The target is CXXS1, a thioredoxin-like protein from a flowering plant. The site is a largely nonpolar patch made mostly of loops, with contributions from a helix and a strand.

Target sequence: MARVVKIDSAESWNFYVSQAKNQNCPIVAHFTALWCIPSVFMNSFFEELAFNYKDALFLIVDVDEVKEVASQLEVKAMPTFLFLKDGNAMDKLVGANPDEIKKRVDGFVQSSRVVHIA

Starting minibinder, 85 residues: SLLERFDGQPDFLDKSIDGFIIYLIKKRPELAKISKSELRKRTKVIIKPYIDENGKEKIDVILDAEGIKLRLTFYEDGAWVLHLQ

Co-folded model of the target and the binder:
């Protein structure tokens, strides 16, 4: 759970979204491409987020490899960060701004935690 | 200023041109037979500072070669966005 999972197909996307839904695990997905330098520069920062927020599943999605997913989710600019809970896109952030991304991830993971009440 | 912050990122622009060459070849695979150096020479870089309808300063960077364009935008908060066509 501490690592970024690379999504290489629509089938892989569906598998991890379904798995996270079954486990009540929030997803943060980073849509990128090799030719999109703003997105590529965010990769190491995204891995740092995954290391620090172990209660969420972090996915990296190459738009050239999974065009159907990017199209269906209306990814029209990069970098795009999608925040999913229970298979639903709850929030979308566009732009390579590390401080804003971290703030949004923290708020999303905090609000999505399963709290066991005695 | 926004322009001063933009001018402080020459390495980012240089690497963005390298990324654009990857994009060119993805869009038109026959361009792979042309050297990277030659494709860089063919690439126009158009820099357009402007103020949007909300009064926010922005800088568009348009990379243009072989009838293909990519547009990136640099925002007041320091964010970069690349727009899909």
């Amino acid at each position: 759970m501490a690592r970024v999972v690379k999504i290489d197909s629509a089938e892989s996307w569906n598998f991890y979204v379904s798995q996270a839904k079954n486990q009540n695990c929030p997803i943060v997905a980073h849509f990128t491409a090799l030719w999109c330098i703003p997105s590529v520069f965010m990769n190491s920062f995204f891995e740092e987020l995954a290391f620090n927020y172990k209660d969420a599943l972090f996915l990296i999605v190459d738009v050239d490899e999974v065009k159907e997913v990017a199209s269906q989710l209306e990814v029209k600019a990069m970098p795009t960060f999608l925040f999913l809970k229970d298979g639903n896109a709850m929030d979308k952030l566009v732009g390579a701004n590390p401080d804003e991304i971290k703030k949004r991830v923290d708020g999303f993971v905090q609000s999505s935690r399963v709290v066991h009440i005695a | 200023s926004l322009l001063e912050r933009f001018d402080g990122q020459p390495d980012f622009l240089d690497k963005s041109i390298d990324g654009f060459i990857i994009y060119l070849i993805k869009k038109r695979p026959e361009l792979a037979k042309i050297s990277k150096s030659e494709l860089r020479k063919r690439t126009k870089v158009i820099i357009k500072p402007y103020i949007d309808e909300n009064g926010k300063e922005k800088i568009d960077v348009i990379l243009d070669a072989e009838g293909i364009k990519l547009r990136l935008t640099f925002y007041e908060d320091g964010a970069w966005v690349l727009h899909l066509q």

Initially, the binder's fourth strand and the loop after it form backbone hydrogen bonds with target Lys76, Met78 and Ala96, while its second helix lies against target Trp35, Ile37, Pro38 and Phe41. All structures and effects here are computed predictions, so real binding may differ. Each mutant is made from the baseline, meaning the best design so far.

## Mutant 1: position 82

Changing binder Leu82 to Tyr, in the fourth strand, raises predicted affinity. Leucine touches target Trp35 and Cys36; tyrosine also reaches Ile37 and Pro38, keeping the backbone bond to Met78. The ring's wider coverage seems to outweigh losses elsewhere: binder Phe12 leaves target Phe41, and binder Lys26 loses its contact with target Trp35 and its salt bridge to target Asp64. This becomes the baseline.

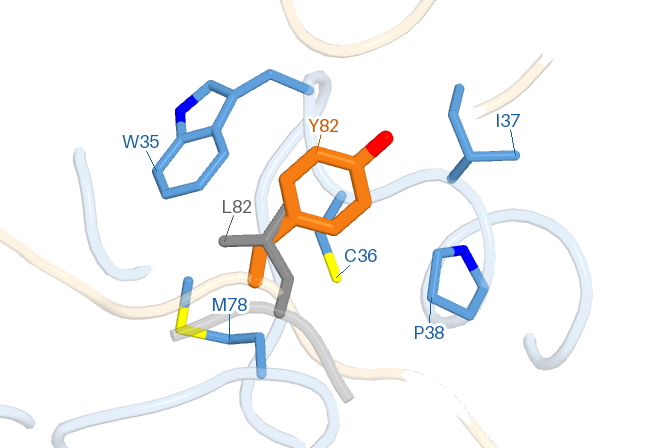
Leu82 to Tyr, with the old side chain gray, the new one orange, and target Trp35, Cys36, Ile37, Pro38 and Met78 blue. The close-ups each come from a single predicted structure, whose polar contacts are dashed; the text follows the consensus of the predictions, so the two can differ.

## Mutant 2: position 80

With Trp80 to Tyr, on the same strand, the design ranks lower. Tryptophan rests against target Ile37 and Pro38, whereas tyrosine keeps only Pro38. The smaller ring probably covers this nonpolar helix less well, and Trp80 stays.

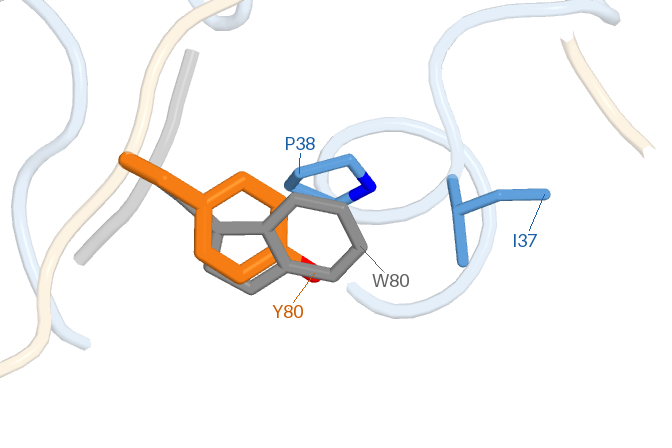
Trp80 to Tyr beside target Ile37 and Pro38.

## Mutant 3: positions 19, 22 and 81

Gly19 to Met and Ile22 to Trp in the second helix, plus Val81 to Trp in the fourth strand, have a strongly negative predicted effect. In the baseline, Gly19 grazes target Trp35 and Ile37, Ile22 meets Trp35, and Val81 contacts target Ala77, Met78 and Val94. The mutant cannot be placed reliably on the target. Crowding is plausible, since all three residues grow.

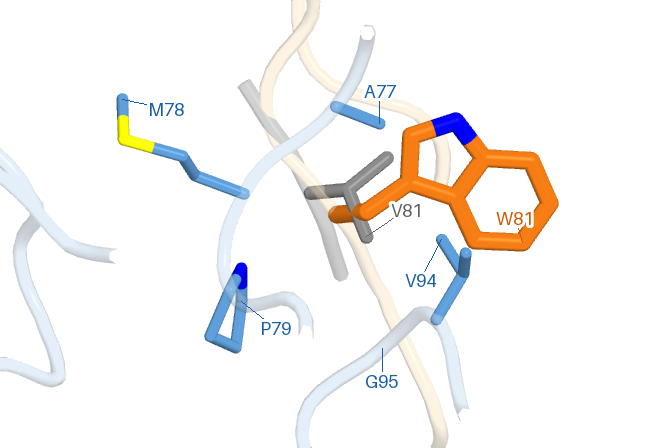
Val81 to Trp near target Ala77, Met78 and Val94.

## Mutant 4: position 84

Leu84 to Phe, in the binder's terminal loop, leaves predicted affinity about the same. The ring retains leucine's contacts with target Trp35, Val63, Lys76 and Met78 and adds Val75 and Ala77. Touching more residues brings no evident benefit here, so the baseline keeps leucine.

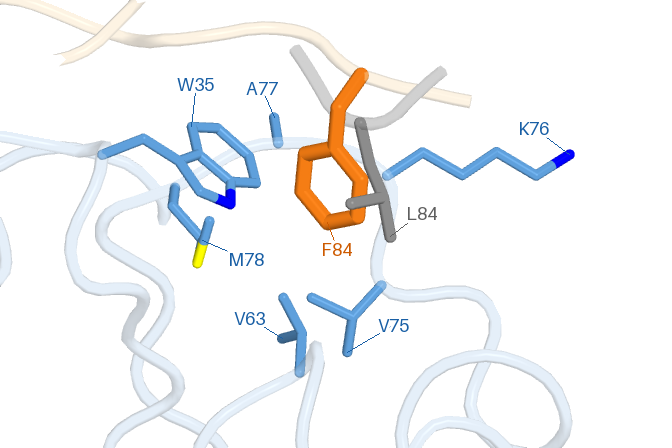
Leu84 to Phe among target Trp35, Val63, Val75, Lys76, Ala77 and Met78.

## Mutant 5: positions 11, 75 and 82

Combining Asp11 to Glu (second helix), Tyr75 to Asp (third strand) and Tyr82 to Leu is expected to give a weaker binder. Position 11 has no persistent target contact either way, and binder position 75 loses a faint one with target Val94. Leu82 gives up target Ile37 and Pro38, while the original contacts of binder Phe12 and Lys26 return. Undoing mutant 1 likely explains at least part of the drop.

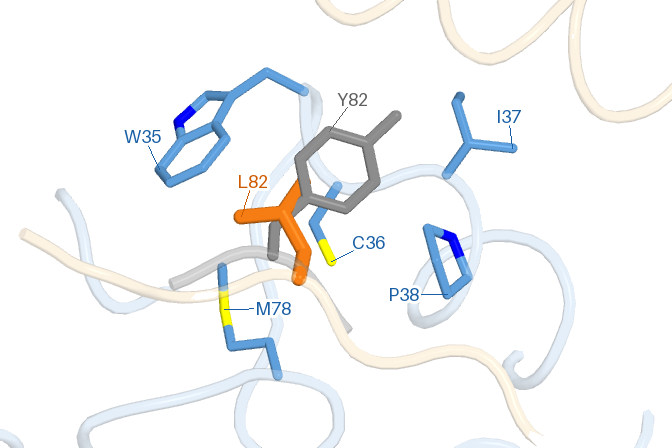
Tyr82 to Leu beside target Trp35, Cys36, Ile37 and Pro38.

## Mutant 6: position 23

Tyr23 to Ile, in the second helix, makes predicted affinity fall sharply. Both side chains contact target Trp35. The mutant even regains the salt bridge from binder Lys26 to target Asp64 and a backbone bond from binder Trp80 to target Ala96. The contacts therefore don't explain the loss, though an aromatic ring may suit Trp35 better than a branched side chain.

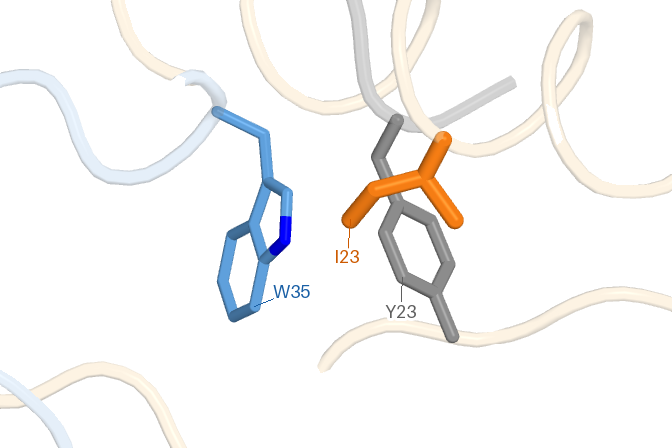
Tyr23 to Ile next to target Trp35.

## Mutant 7: positions 75, 80 and 81

The strand substitutions Tyr75 to Ile, Trp80 to Phe and Val81 to Leu together rank far lower. Ile75 loses the light touch on target Val94. Phe80 only skims target Pro38, Met78 and Pro79, where tryptophan sat against Ile37 and Pro38. Leu81 keeps target Val94 but loses Ala77 and Met78. Looser packing along the fourth strand is a likely cause, although the individual effects aren't separated.

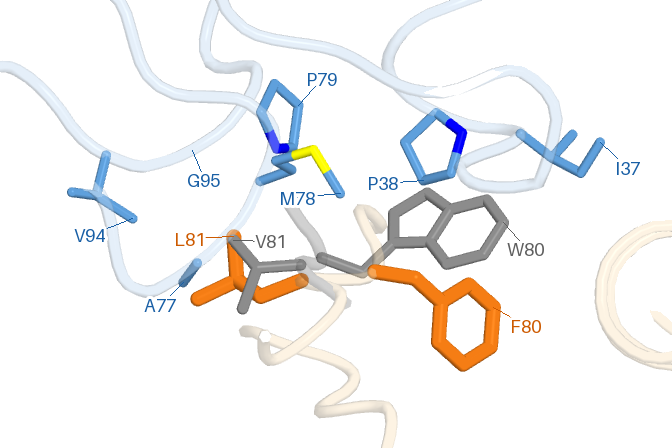
Val81 to Leu and Trp80 to Phe with target Ile37, Pro38, Met78 and Val94.

## Mutant 8: position 19

Gly19 to Glu, alone, greatly decreases predicted affinity. Glycine sits just within reach of target Trp35 and Ile37, and with glutamate no dependable bound arrangement emerges. The helix probably has little room here for a side chain, particularly a charged one facing nonpolar neighbours.

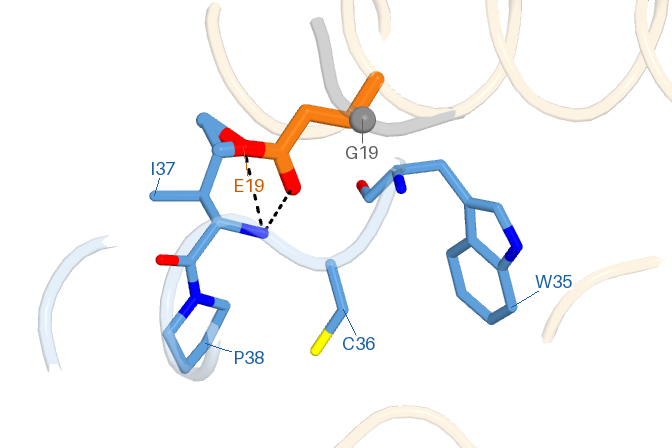
Gly19 to Glu near target Trp35 and Ile37.

## Mutant 9: positions 22, 23 and 82

A mutant carrying Ile22 to Gln, Tyr23 to Ser and Tyr82 to Phe is expected to be a much weaker binder. All three original residues contact target Trp35, and the new complex is too uncertain to interpret. Making both helix residues polar may strip away that tryptophan's hydrophobic cover. The effect of losing the Tyr82 hydroxyl remains unknown.

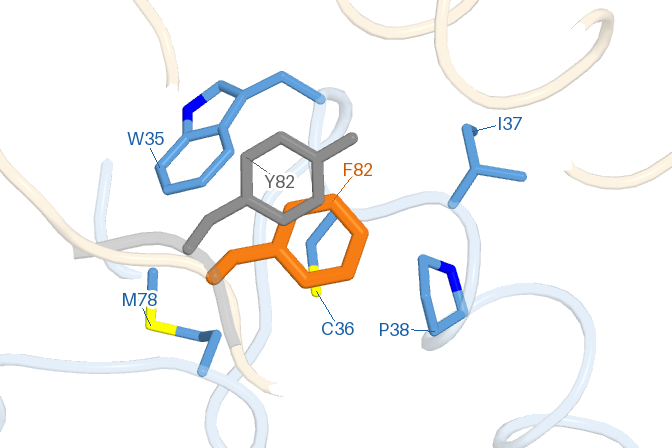
Tyr82 to Phe with target Trp35, Cys36, Ile37 and Pro38.

## Mutant 10: positions 19, 22 and 26

For Gly19 to Tyr, Ile22 to Tyr and Lys26 to Asn, all in the second helix, the predicted effect is strongly negative. Both tyrosines contact target Ile37, Tyr22 retains target Trp35, and position 26 trades target Asp64 for Trp35. These contacts offer no clear explanation, but the bulky rings might disturb how the helix sits.

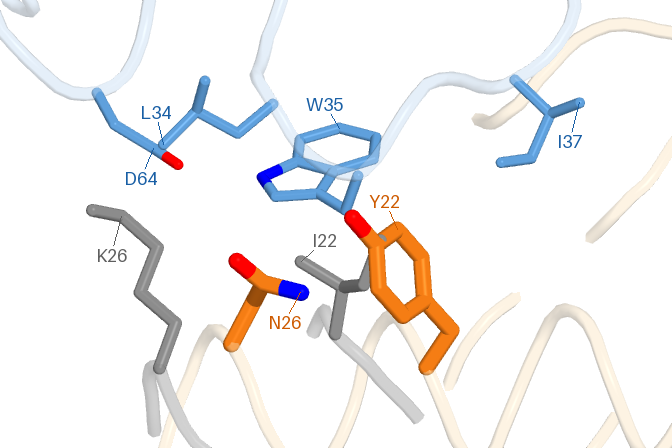
Ile22 to Tyr and Lys26 to Asn around target Trp35, Ile37 and Asp64.

## Mutant 11: position 64

Switching the binder's own Asp64 to Glu, in its second strand, lowers predicted affinity. Neither residue consistently touches the target, so any cause is presumably indirect, perhaps acting through the binder's fold.

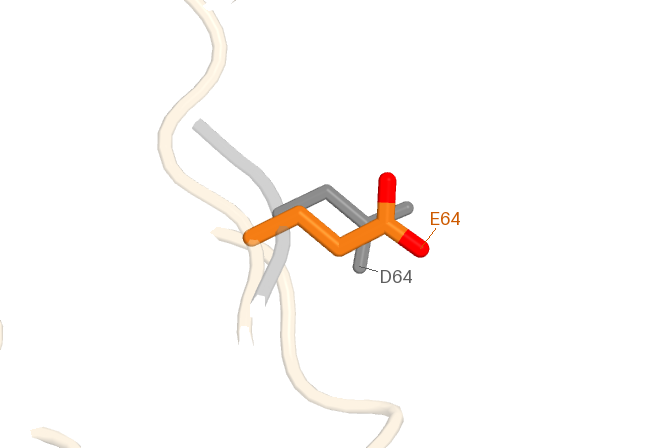
Binder Asp64 to Glu, with no target residue near enough to show.

## Mutant 12: positions 19, 70 and 82

With Gly19 to Glu, Leu70 to Tyr (third strand) and Tyr82 to Phe, predicted affinity falls steeply. The original residues all border target Trp35, and the mutant has no trustworthy placement. Glu19 does this by itself in mutant 8, so it could account for the result, which says little about the other two substitutions.

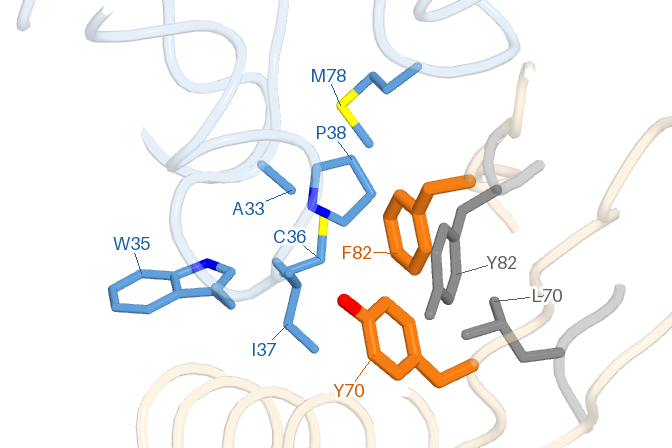
Tyr82 to Phe and Leu70 to Tyr near target Trp35, Cys36 and Pro38.

## Mutant 13: position 81

Val81 to Ile ranks lower than the baseline. Like leucine in mutant 7, isoleucine holds on to target Val94 but loses Ala77 and Met78. Even one extra carbon appears to spoil the close fit of this strand.

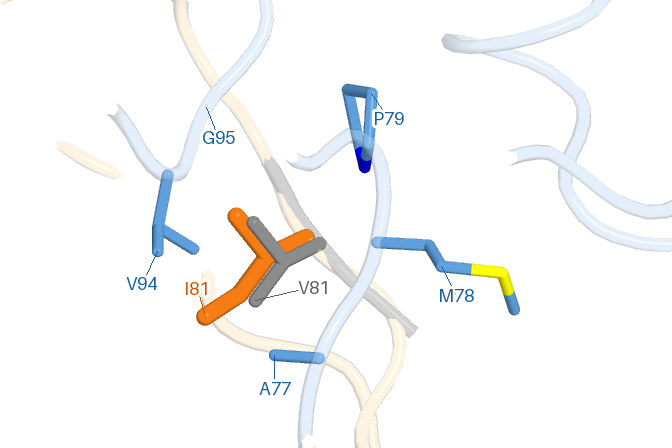
Val81 to Ile beside target Ala77, Met78 and Val94.

## Mutant 14: positions 70, 79 and 84

Leu70 to Gln, Ala79 to Ser (fourth strand) and Leu84 to Phe bring a large decrease in predicted affinity. Position 70's contact with target Trp35 becomes marginal, as does position 79's with target Ala96. Phe84 gains target Val75 and Ala77 but loses Val63. Since Phe84 alone is roughly neutral, the two polar replacements are the likelier causes.

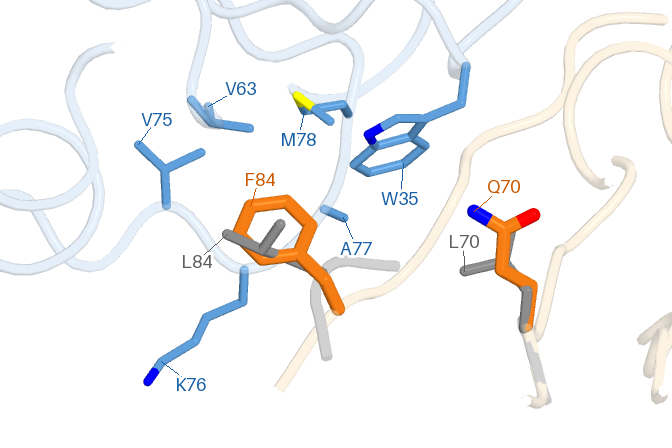
Leu84 to Phe and Leu70 to Gln with target Trp35, Val63, Val75 and Met78.

## Mutant 15: positions 70, 79 and 81

Leu70 to Glu, Ala79 to Asn and Val81 to Pro yield a design that ranks far lower. The old residues contact target Trp35, Ala96 and the Ala77, Met78 and Val94 patch, respectively; the new interface cannot be modelled with confidence. Glutamate would put a charge against Trp35, and proline could distort the strand that pairs with the target.

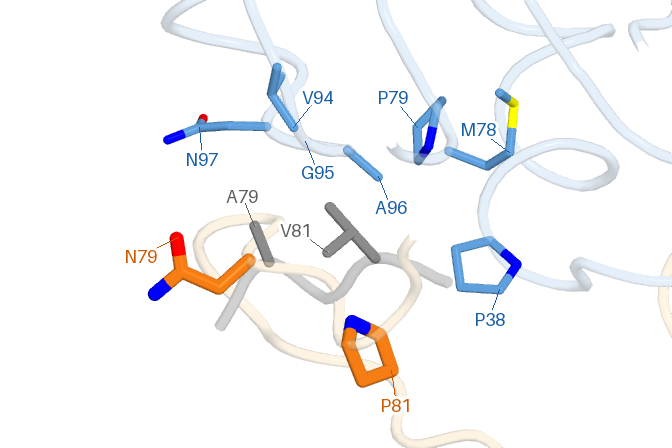
Val81 to Pro and Ala79 to Asn near target Met78, Val94 and Ala96.

## Mutant 16: positions 75, 79 and 84

With Tyr75 to Glu, Ala79 to Lys and Leu84 to Ile, predicted affinity increases. Glu75 makes no lasting target contact. Lys79 exchanges alanine's contact with target Ala96 for one with Gly95 and a hydrogen bond to the Val94 backbone. Ile84 swaps target Trp35 for Val75, retaining Val63, Met78 and the backbone bond to Lys76. The new hydrogen bond or the shifted packing may help, but neither is tested alone. All three substitutions are kept.

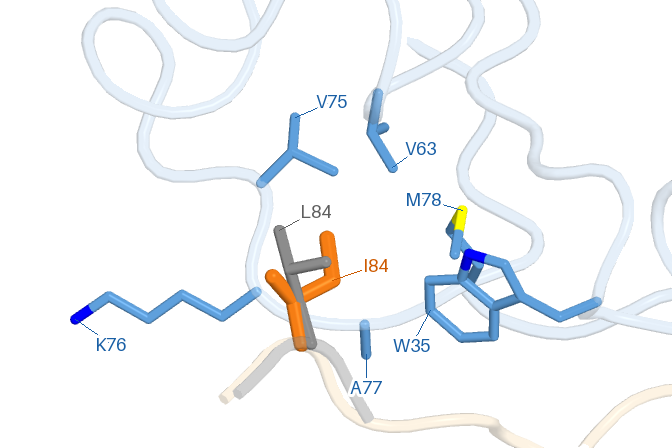
Leu84 to Ile among target Trp35, Val63, Val75, Lys76 and Met78.

## What the target wants

Mutant 16 is the best design overall, carrying Tyr75 to Glu, Ala79 to Lys, Leu82 to Tyr and Leu84 to Ile. It ranks far higher than the start, and its interface is predicted with confidence.

Final sequence: SLLERFDGQPDFLDKSIDGFIIYLIKKRPELAKISKSELRKRTKVIIKPYIDENGKEKIDVILDAEGIKLRLTFEEDGKWVYHIQ

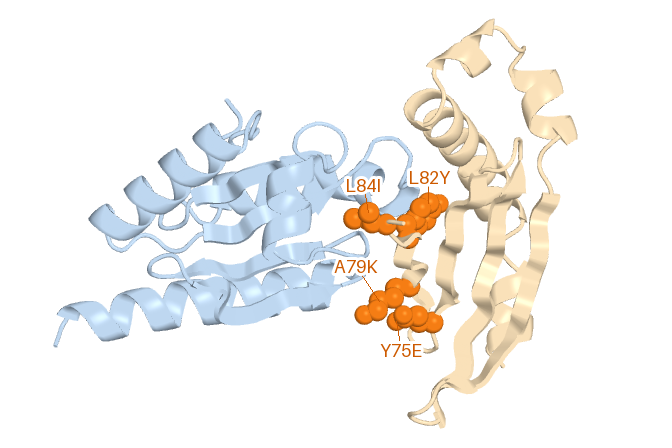
The final complex, with the target pale blue, the binder pale orange and side chains that differ from the start as orange spheres.

The predictions favor a binder whose residues 82 and 84 form backbone hydrogen bonds with target Met78 and Lys76. Along that stretch they prefer tyrosine at 82, covering target Trp35, Cys36 and Pro38, a compact valine at 81 against target Val94, and a hydrophobic residue at 84, where shape is more flexible. Tryptophan is preferred to tyrosine at 80, although it is not among the final design's steady contacts. Lysine at 79 can reach the target backbone, but is supported only in combination with Glu75 and Ile84.

Around target Trp35, the predictions favor hydrophobic cover from binder Ile22, Tyr23 and Leu70, with Gly19 apparently leaving room. The clearest things to avoid are glutamate at 19, isoleucine in place of the ring at 23, and anything larger than valine at 81. Combined substitutions also argue, less directly, against bulk at 19 and 22, polar residues at 22 and 70, and proline in the pairing strand.